# Sequence changes in a minibinder against PhoU

The target was the phosphate-specific transport system accessory protein PhoU from an Actinomycetes bacterium.

Target sequence: MRSAFQDELDNVSQSLVDLTNMVSESIVKASKALLSADLNLAEEVIATDVRIDDYQHELDARIIDIIARQQPVASDLRALITALRMSADLERMGDLAHHIAKVARLRHPNTAVPADLVLAFTEMGHVAEKLATKVATVITTRDTDMALQVEKDDDEMDELHKKVIIGITNGGGGITIESAIDLTLLGRYYERFADHAVAVARRVYFLVKGEFPA

Starting binder: GPRKRRVEQEVEIQVNGEVIATRRSTVELYEDDDDVIDYAEEYRDEHAGDPVAQLELLLYLLAADFSRVAPEFVVPMQVDGLRVPLIGRVIN

Backbone model:
């Protein structure tokens, strides 16, 4: 028999999935805007960040209200505290997608990504989308094998980040300091996006297993 | 307040393969990687159009990412059409 409290917990979980899906859409659009120098798409992502922020703030307020009214203990309290932490991770991921779009807007009509790094940033976008999609599934299903796969997929992002940094430093002539700053920040935005995705997956793993992965 | 750590960085300026200057400096990095981003974006915007400040920002960001960078990094600069690379490394 489901209680009203259990319905509230399920609603929180669904709201985390909704937030994750909003973030996933934003990183896909931001990556496309970056690589195609698409001003309209970049502006769309930037405008969407306000909705992600509002959604996250409303979710946090709902979680805090549940804690205050129901005074949960043991595993229920841990789940709600974990939901607050996941909410913060997901909002930060949206904020990072927003920053990627701002770089695209800043350099329009030029692309911020030079030709020799287009492949690396294209792959970073694909890995980021894969991570966000898997995180939504991990939250929904509590699949700990998929949570472990999120950590493995982050290795791909780490390797791509190194490739970008090496490409900036070994690019020869023609790159400006301003472009090097853009590329360094862009690489860090994708790496931080992935790291927060891993953090969410690890939190779900801990809720299920009682321990973090080895 | 946010925690910071001190990182020592050495930068060499080379012309035609010869080291003409070496600068050692201490960089105060936020320990939280997301705080590094927030600082860098504010600094970039506040010092837009200041090439010295932008170089300092680039060196700061490269110091922050040293675990993902080769033993040294090269910042490609040009002075009057001549390549003047900065070769940097984190020493500690």

All structures here, and all outcomes judged from their interfaces, were computed rather than measured.

## 1. D65E/R68K

D65E/R68K was predicted to be helpful and became the running best. In binder helix 2, E65 kept the salt bridge to target R188, and its longer side chain also reached target I165 and T184 and hydrogen-bonded to H161. Binder K68 sat near the like-charged R188, so E65 seemed the likelier contributor, though neither was tested alone.

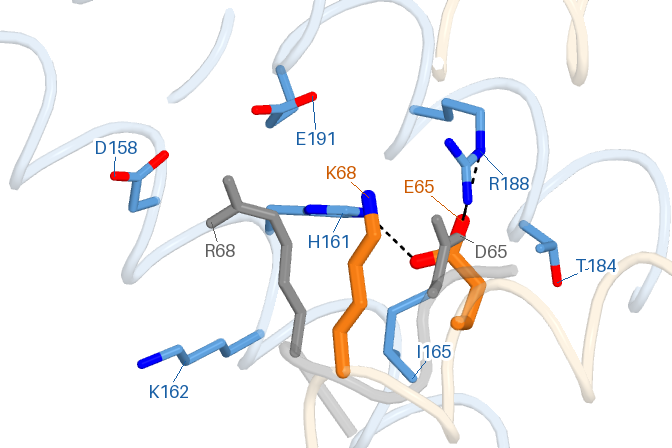
D65E/R68K near target H161, I165, T184 and R188, with old side chains gray, new ones orange and target residues blue. These views use one predicted model apiece and draw its polar contacts as dashes; some don't hold up in repeat predictions, and the text doesn't count them.

## 2. R44D

R44D came out behind in the prediction. Arginine in binder helix 1 had formed a salt bridge with target D182, despite lying near target R107. The short aspartate made no lasting contact, and losing the bridge probably outweighed any relief from repulsion.

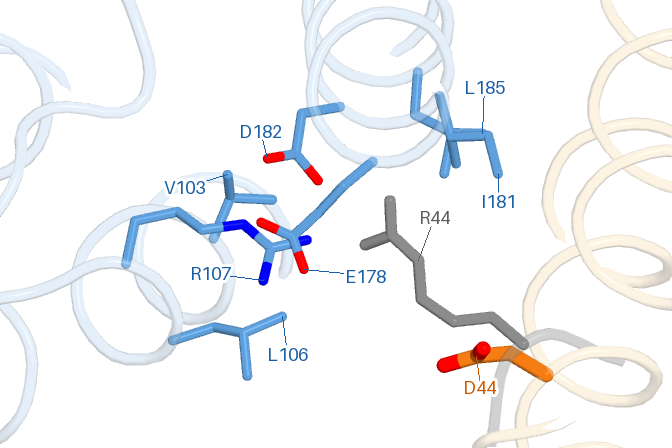
R44D with target R107, I181 and D182.

## 3. I37Q/F66Y/F73L

I37Q/F66Y/F73L was strongly disfavored by the calculation. Binder I37 had rested against target R188, Y189 and R192; polar glutamine hydrogen-bonded to R192 but retained only the Y189 packing. Binder Y66 lost phenylalanine's contacts with target I165 and T169, while L73 settled against T169. Reduced nonpolar contact on both binder helices was a plausible cause.

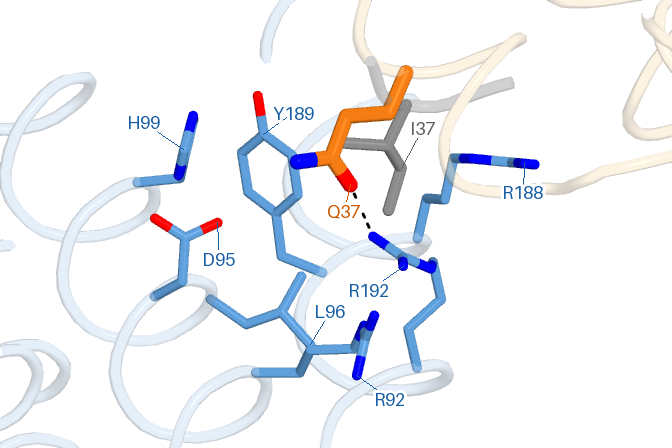
I37Q beside target R188, Y189 and R192.

## 4. L55V

The L55V candidate was expected to be a weaker binder. The smaller valine still met target I177 from helix 2, but binder L58 lost its contact there, suggesting a looser hydrophobic cluster.

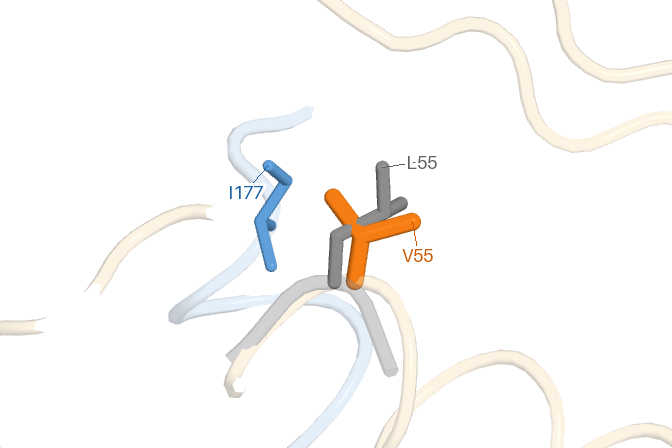
L55V next to target I177.

## 5. D34E/L55I/F66M

D34E/L55I/F66M was predicted to be very harmful. In binder helix 1, E34 kept its links to target R192 and H196 but lost R92, as did binder D38. Binder I55 still met target I177, whereas M66 only grazed target I165 and left T169. The cost could not be assigned to one mutation.

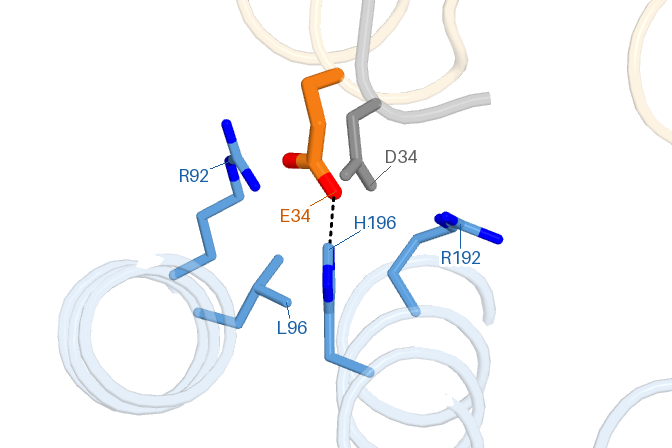
D34E among target R92, R192 and H196.

## 6. A64V

A64V was favored by the calculation and carried forward. Alanine in binder helix 2 had brushed target R188, while valine had no persistent target contact. Binder D33 gained packing against R188, but other contacts disappeared, including binder E65's hydrogen bond to target H161. The contacts did not explain the gain.

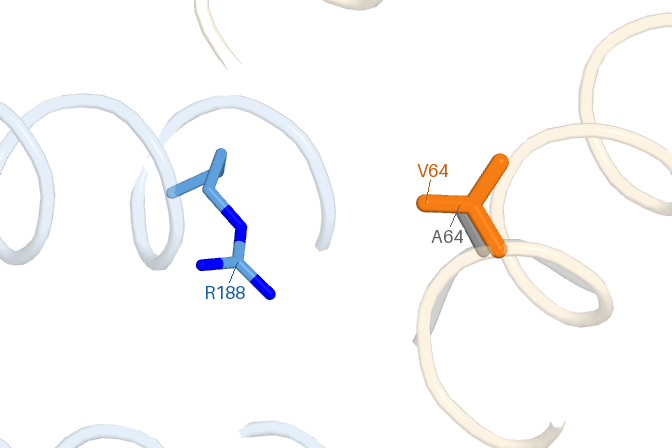
A64V near target R188.

## 7. I37V/R44M/L55Y/F66Y

I37V/R44M/L55Y/F66Y came out far behind in the prediction. Binder V37 reached target Y189 but no longer R188 or R192, and M44 exchanged the salt bridge with target D182 for contact with L185. These losses may have dominated, since both new tyrosines preserved the earlier packing and Y66 added a hydrogen bond to target T169.

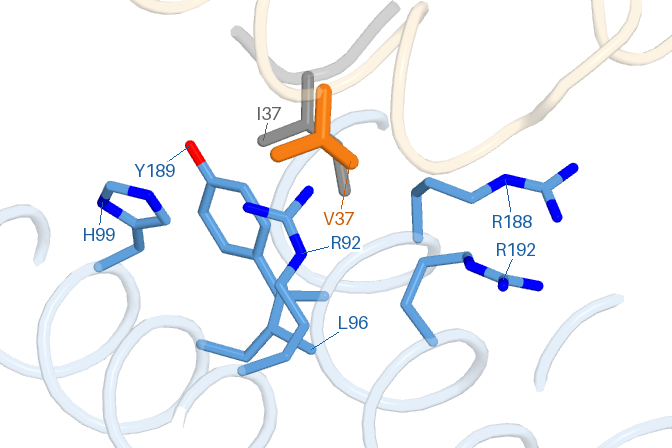
I37V with target R188, Y189 and R192.

## 8. L58M/E65L/V75I

The calculation strongly disfavored L58M/E65L/V75I. Binder M58 kept leucine's partners, while I75 in strand 3 lost valine's contact with target T169. Binder L65 lay against target I165 and T184 but, being uncharged, gave up the R188 salt bridge, a likely part of the penalty.

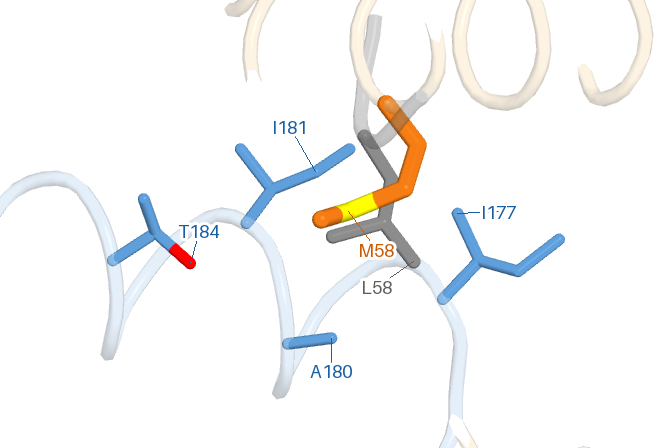
L58M beside target I177, A180 and I181.

## 9. E41I

E41I was expected to give a much weaker binder. Isoleucine in helix 1 touched target H99 and Y189 but could not replace glutamate's hydrogen bond to the tyrosine. Binder R44 also lost its bridge to target D182. Nonpolar contact appeared a poor substitute for a polar partner here.

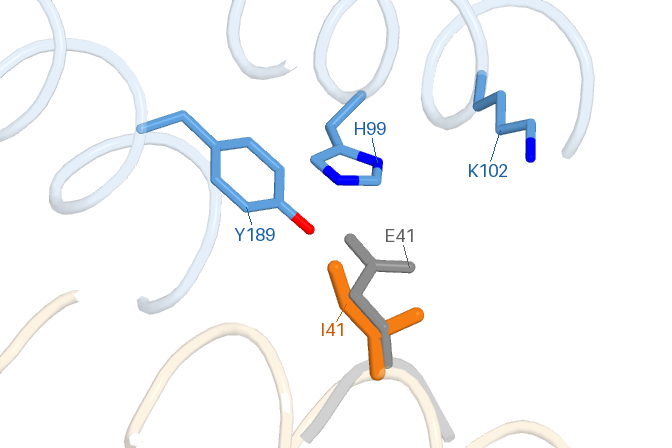
E41I with target H99, K102 and Y189.

## 10. P51Q/Q54L/Q78T/P85I

P51Q/Q54L/Q78T/P85I came out ahead in the prediction and became the running best. In binder helix 2, Q51 hydrogen-bonded to target E178, and L54 added E178 to the existing I181 contact. In strand 3, where Q78 had simply touched target G173, T78 formed backbone-to-backbone hydrogen bonds with the target loop at G173 and I175. Binder position 85 stayed off the interface. Either the helix or the strand could have supplied the gain.

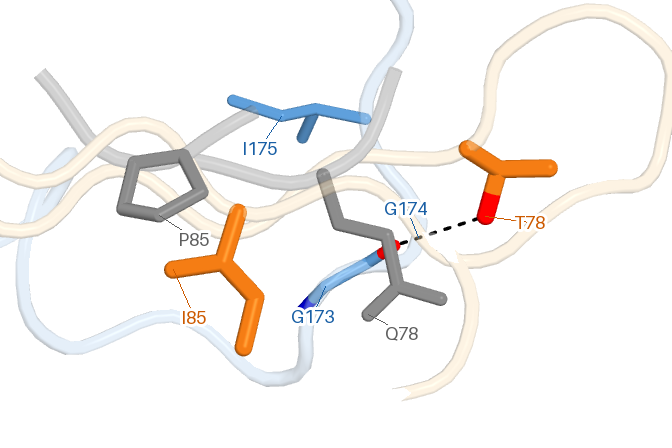
Q78T/P85I with target G173, G174 and I175, the old binder overlaid on the new pose.

## 11. D34E/V75I/P76D

D34E/V75I/P76D was predicted to be helpful, and all three mutations were kept. Binder E34 retained salt bridges to target R92 and R192 but lost its packing and backbone hydrogen bond with R92. Binder positions 75 and 76 largely withdrew from the target, while L62 gained target T169 and M77 gained target I168. That repacking may have helped. D34E and V75I had both appeared in losing candidates, showing why a combined result cannot judge each member.

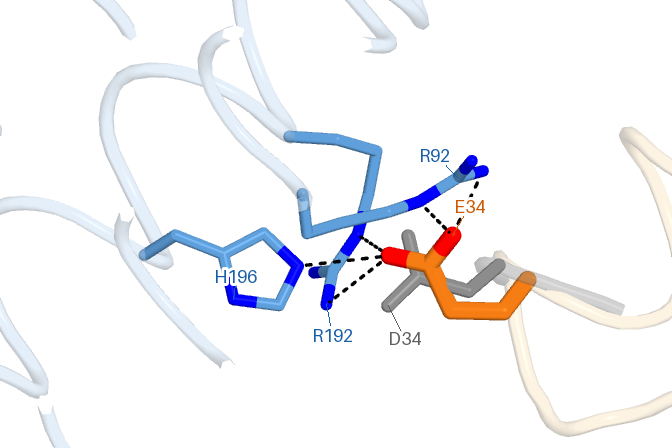
D34E beside target R92, R192 and H196.

## 12. E41Q/L61Q

E41Q/L61Q was predicted to be harmless but no improvement, so the running best stood. Binder Q41 kept the hydrogen bond to target Y189 and added one to H99, suggesting that hydrogen bonding mattered more than charge. Binder position 61 shifted from target L185 to I181 and T184.

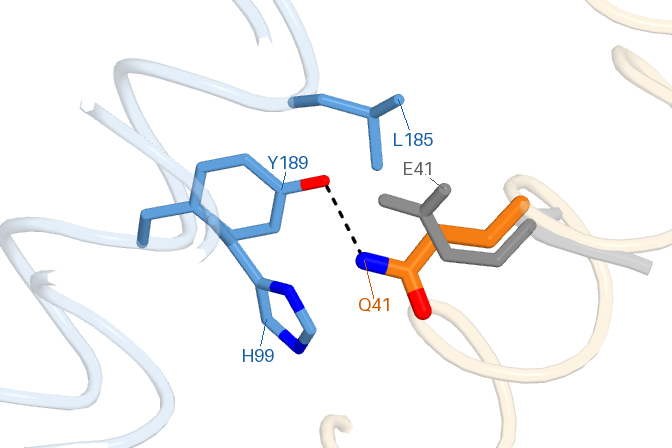
E41Q with target H99, L185 and Y189.

## 13. D33S

D33S came out about level in the prediction and was not adopted. Serine in binder helix 1 gave up salt bridges to target R188 and R192, but hydrogen-bonded to the former and still touched the latter. Removing a negative charge near target E191 may have offset the loss.

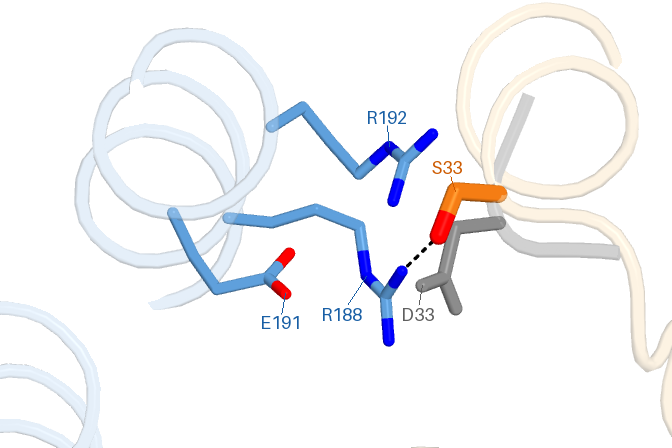
D33S among target R188, E191 and R192.

## 14. I37S/Q51R/L61A/M77S

I37S/Q51R/L61A/M77S was heavily disfavored by the calculation. Three hydrophobic binder side chains shrank: position 37 lost packing against target R188, 61 against L185, and 77 against I168. Binder R51 remained peripheral. Both serines made hydrogen bonds, which apparently could not repay the lost nonpolar surface.

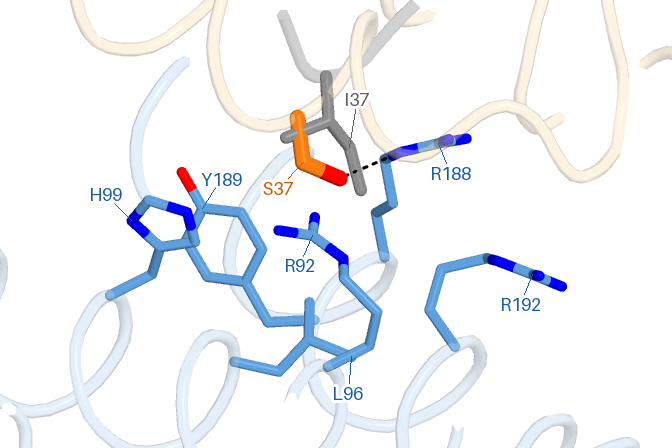
I37S near target R188, Y189 and R192.

## 15. L58H/E65L

L58H/E65L fell far behind in the prediction. Binder H58 hydrogen-bonded to target T184 but placed a polar ring against nonpolar I177, A180 and I181. Binder L65 again lacked the salt bridge to target R188. Either change could have been costly.

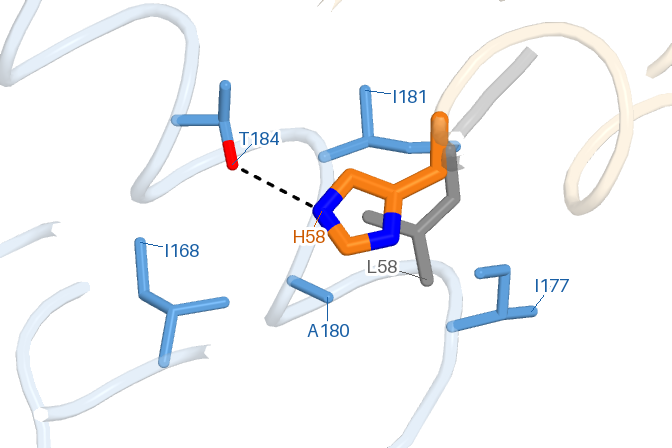
L58H with target I177, A180, I181 and T184.

## 16. E41S/R44H/L55I/V79M

E41S/R44H/L55I/V79M was predicted to be harmful. Binder S41, though polar, seemed too short to reach target H99 and Y189, and H44 traded the bridge to target D182 for a hydrogen bond to E178. Binder I55 and M79 kept target I177, and M79 added I175, evidently without compensating.

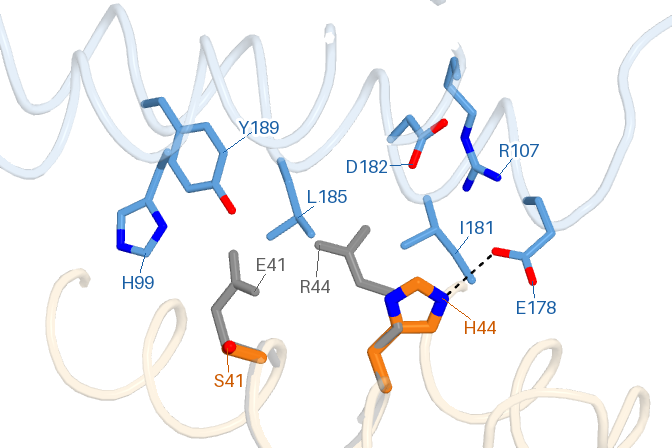
E41S/R44H with target H99, E178, D182 and Y189.

## The final design and what PhoU wants

The overall best carried D34E/P51Q/Q54L/A64V/D65E/R68K/V75I/P76D/Q78T/P85I. It came out far ahead of the start in the prediction, with a confidently modelled interface.

Final sequence: GPRKRRVEQEVEIQVNGEVIATRRSTVELYEDDEDVIDYAEEYRDEHAGDQVALLELLLYLLAVEFSKVAPEFVIDMTVDGLRVILIGRVIN

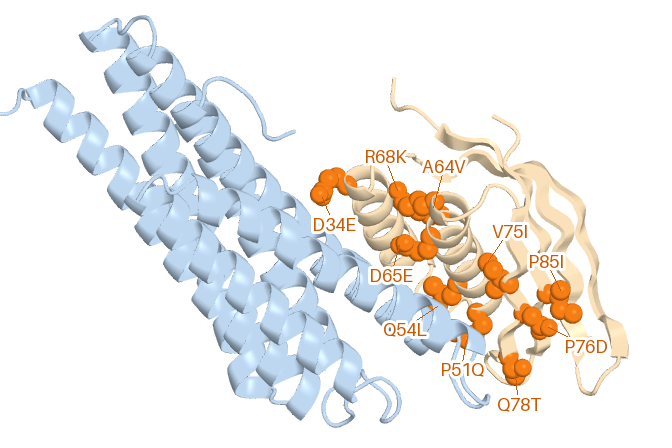
The final complex, with the target pale blue, the binder pale orange and side chains that differ from the start as orange spheres.

On binder helix 1, the predictions favored an acid at 34 facing target R92 and R192, and isoleucine at 37 against R188 and Y189. They also favored a long hydrogen-bonding side chain at 41 for target Y189, and arginine at 44 for D182.

On helix 2, they favored leucines at 54, 55 and 58 over the target's I177 to I181 patch, glutamate at 65 for R188, and phenylalanine at 66 against I165 and T169. Binder residues 77 to 80 completed the interface around the target loop, through packing and backbone hydrogen bonds.

The clearest changes to avoid, each tested alone, were isoleucine at 41, aspartate at 44 and valine at 55. Combined mutations also argued, less directly, against a smaller or polar residue at 37, leucine at 65, and giving up hydrophobic packing for an extra hydrogen bond.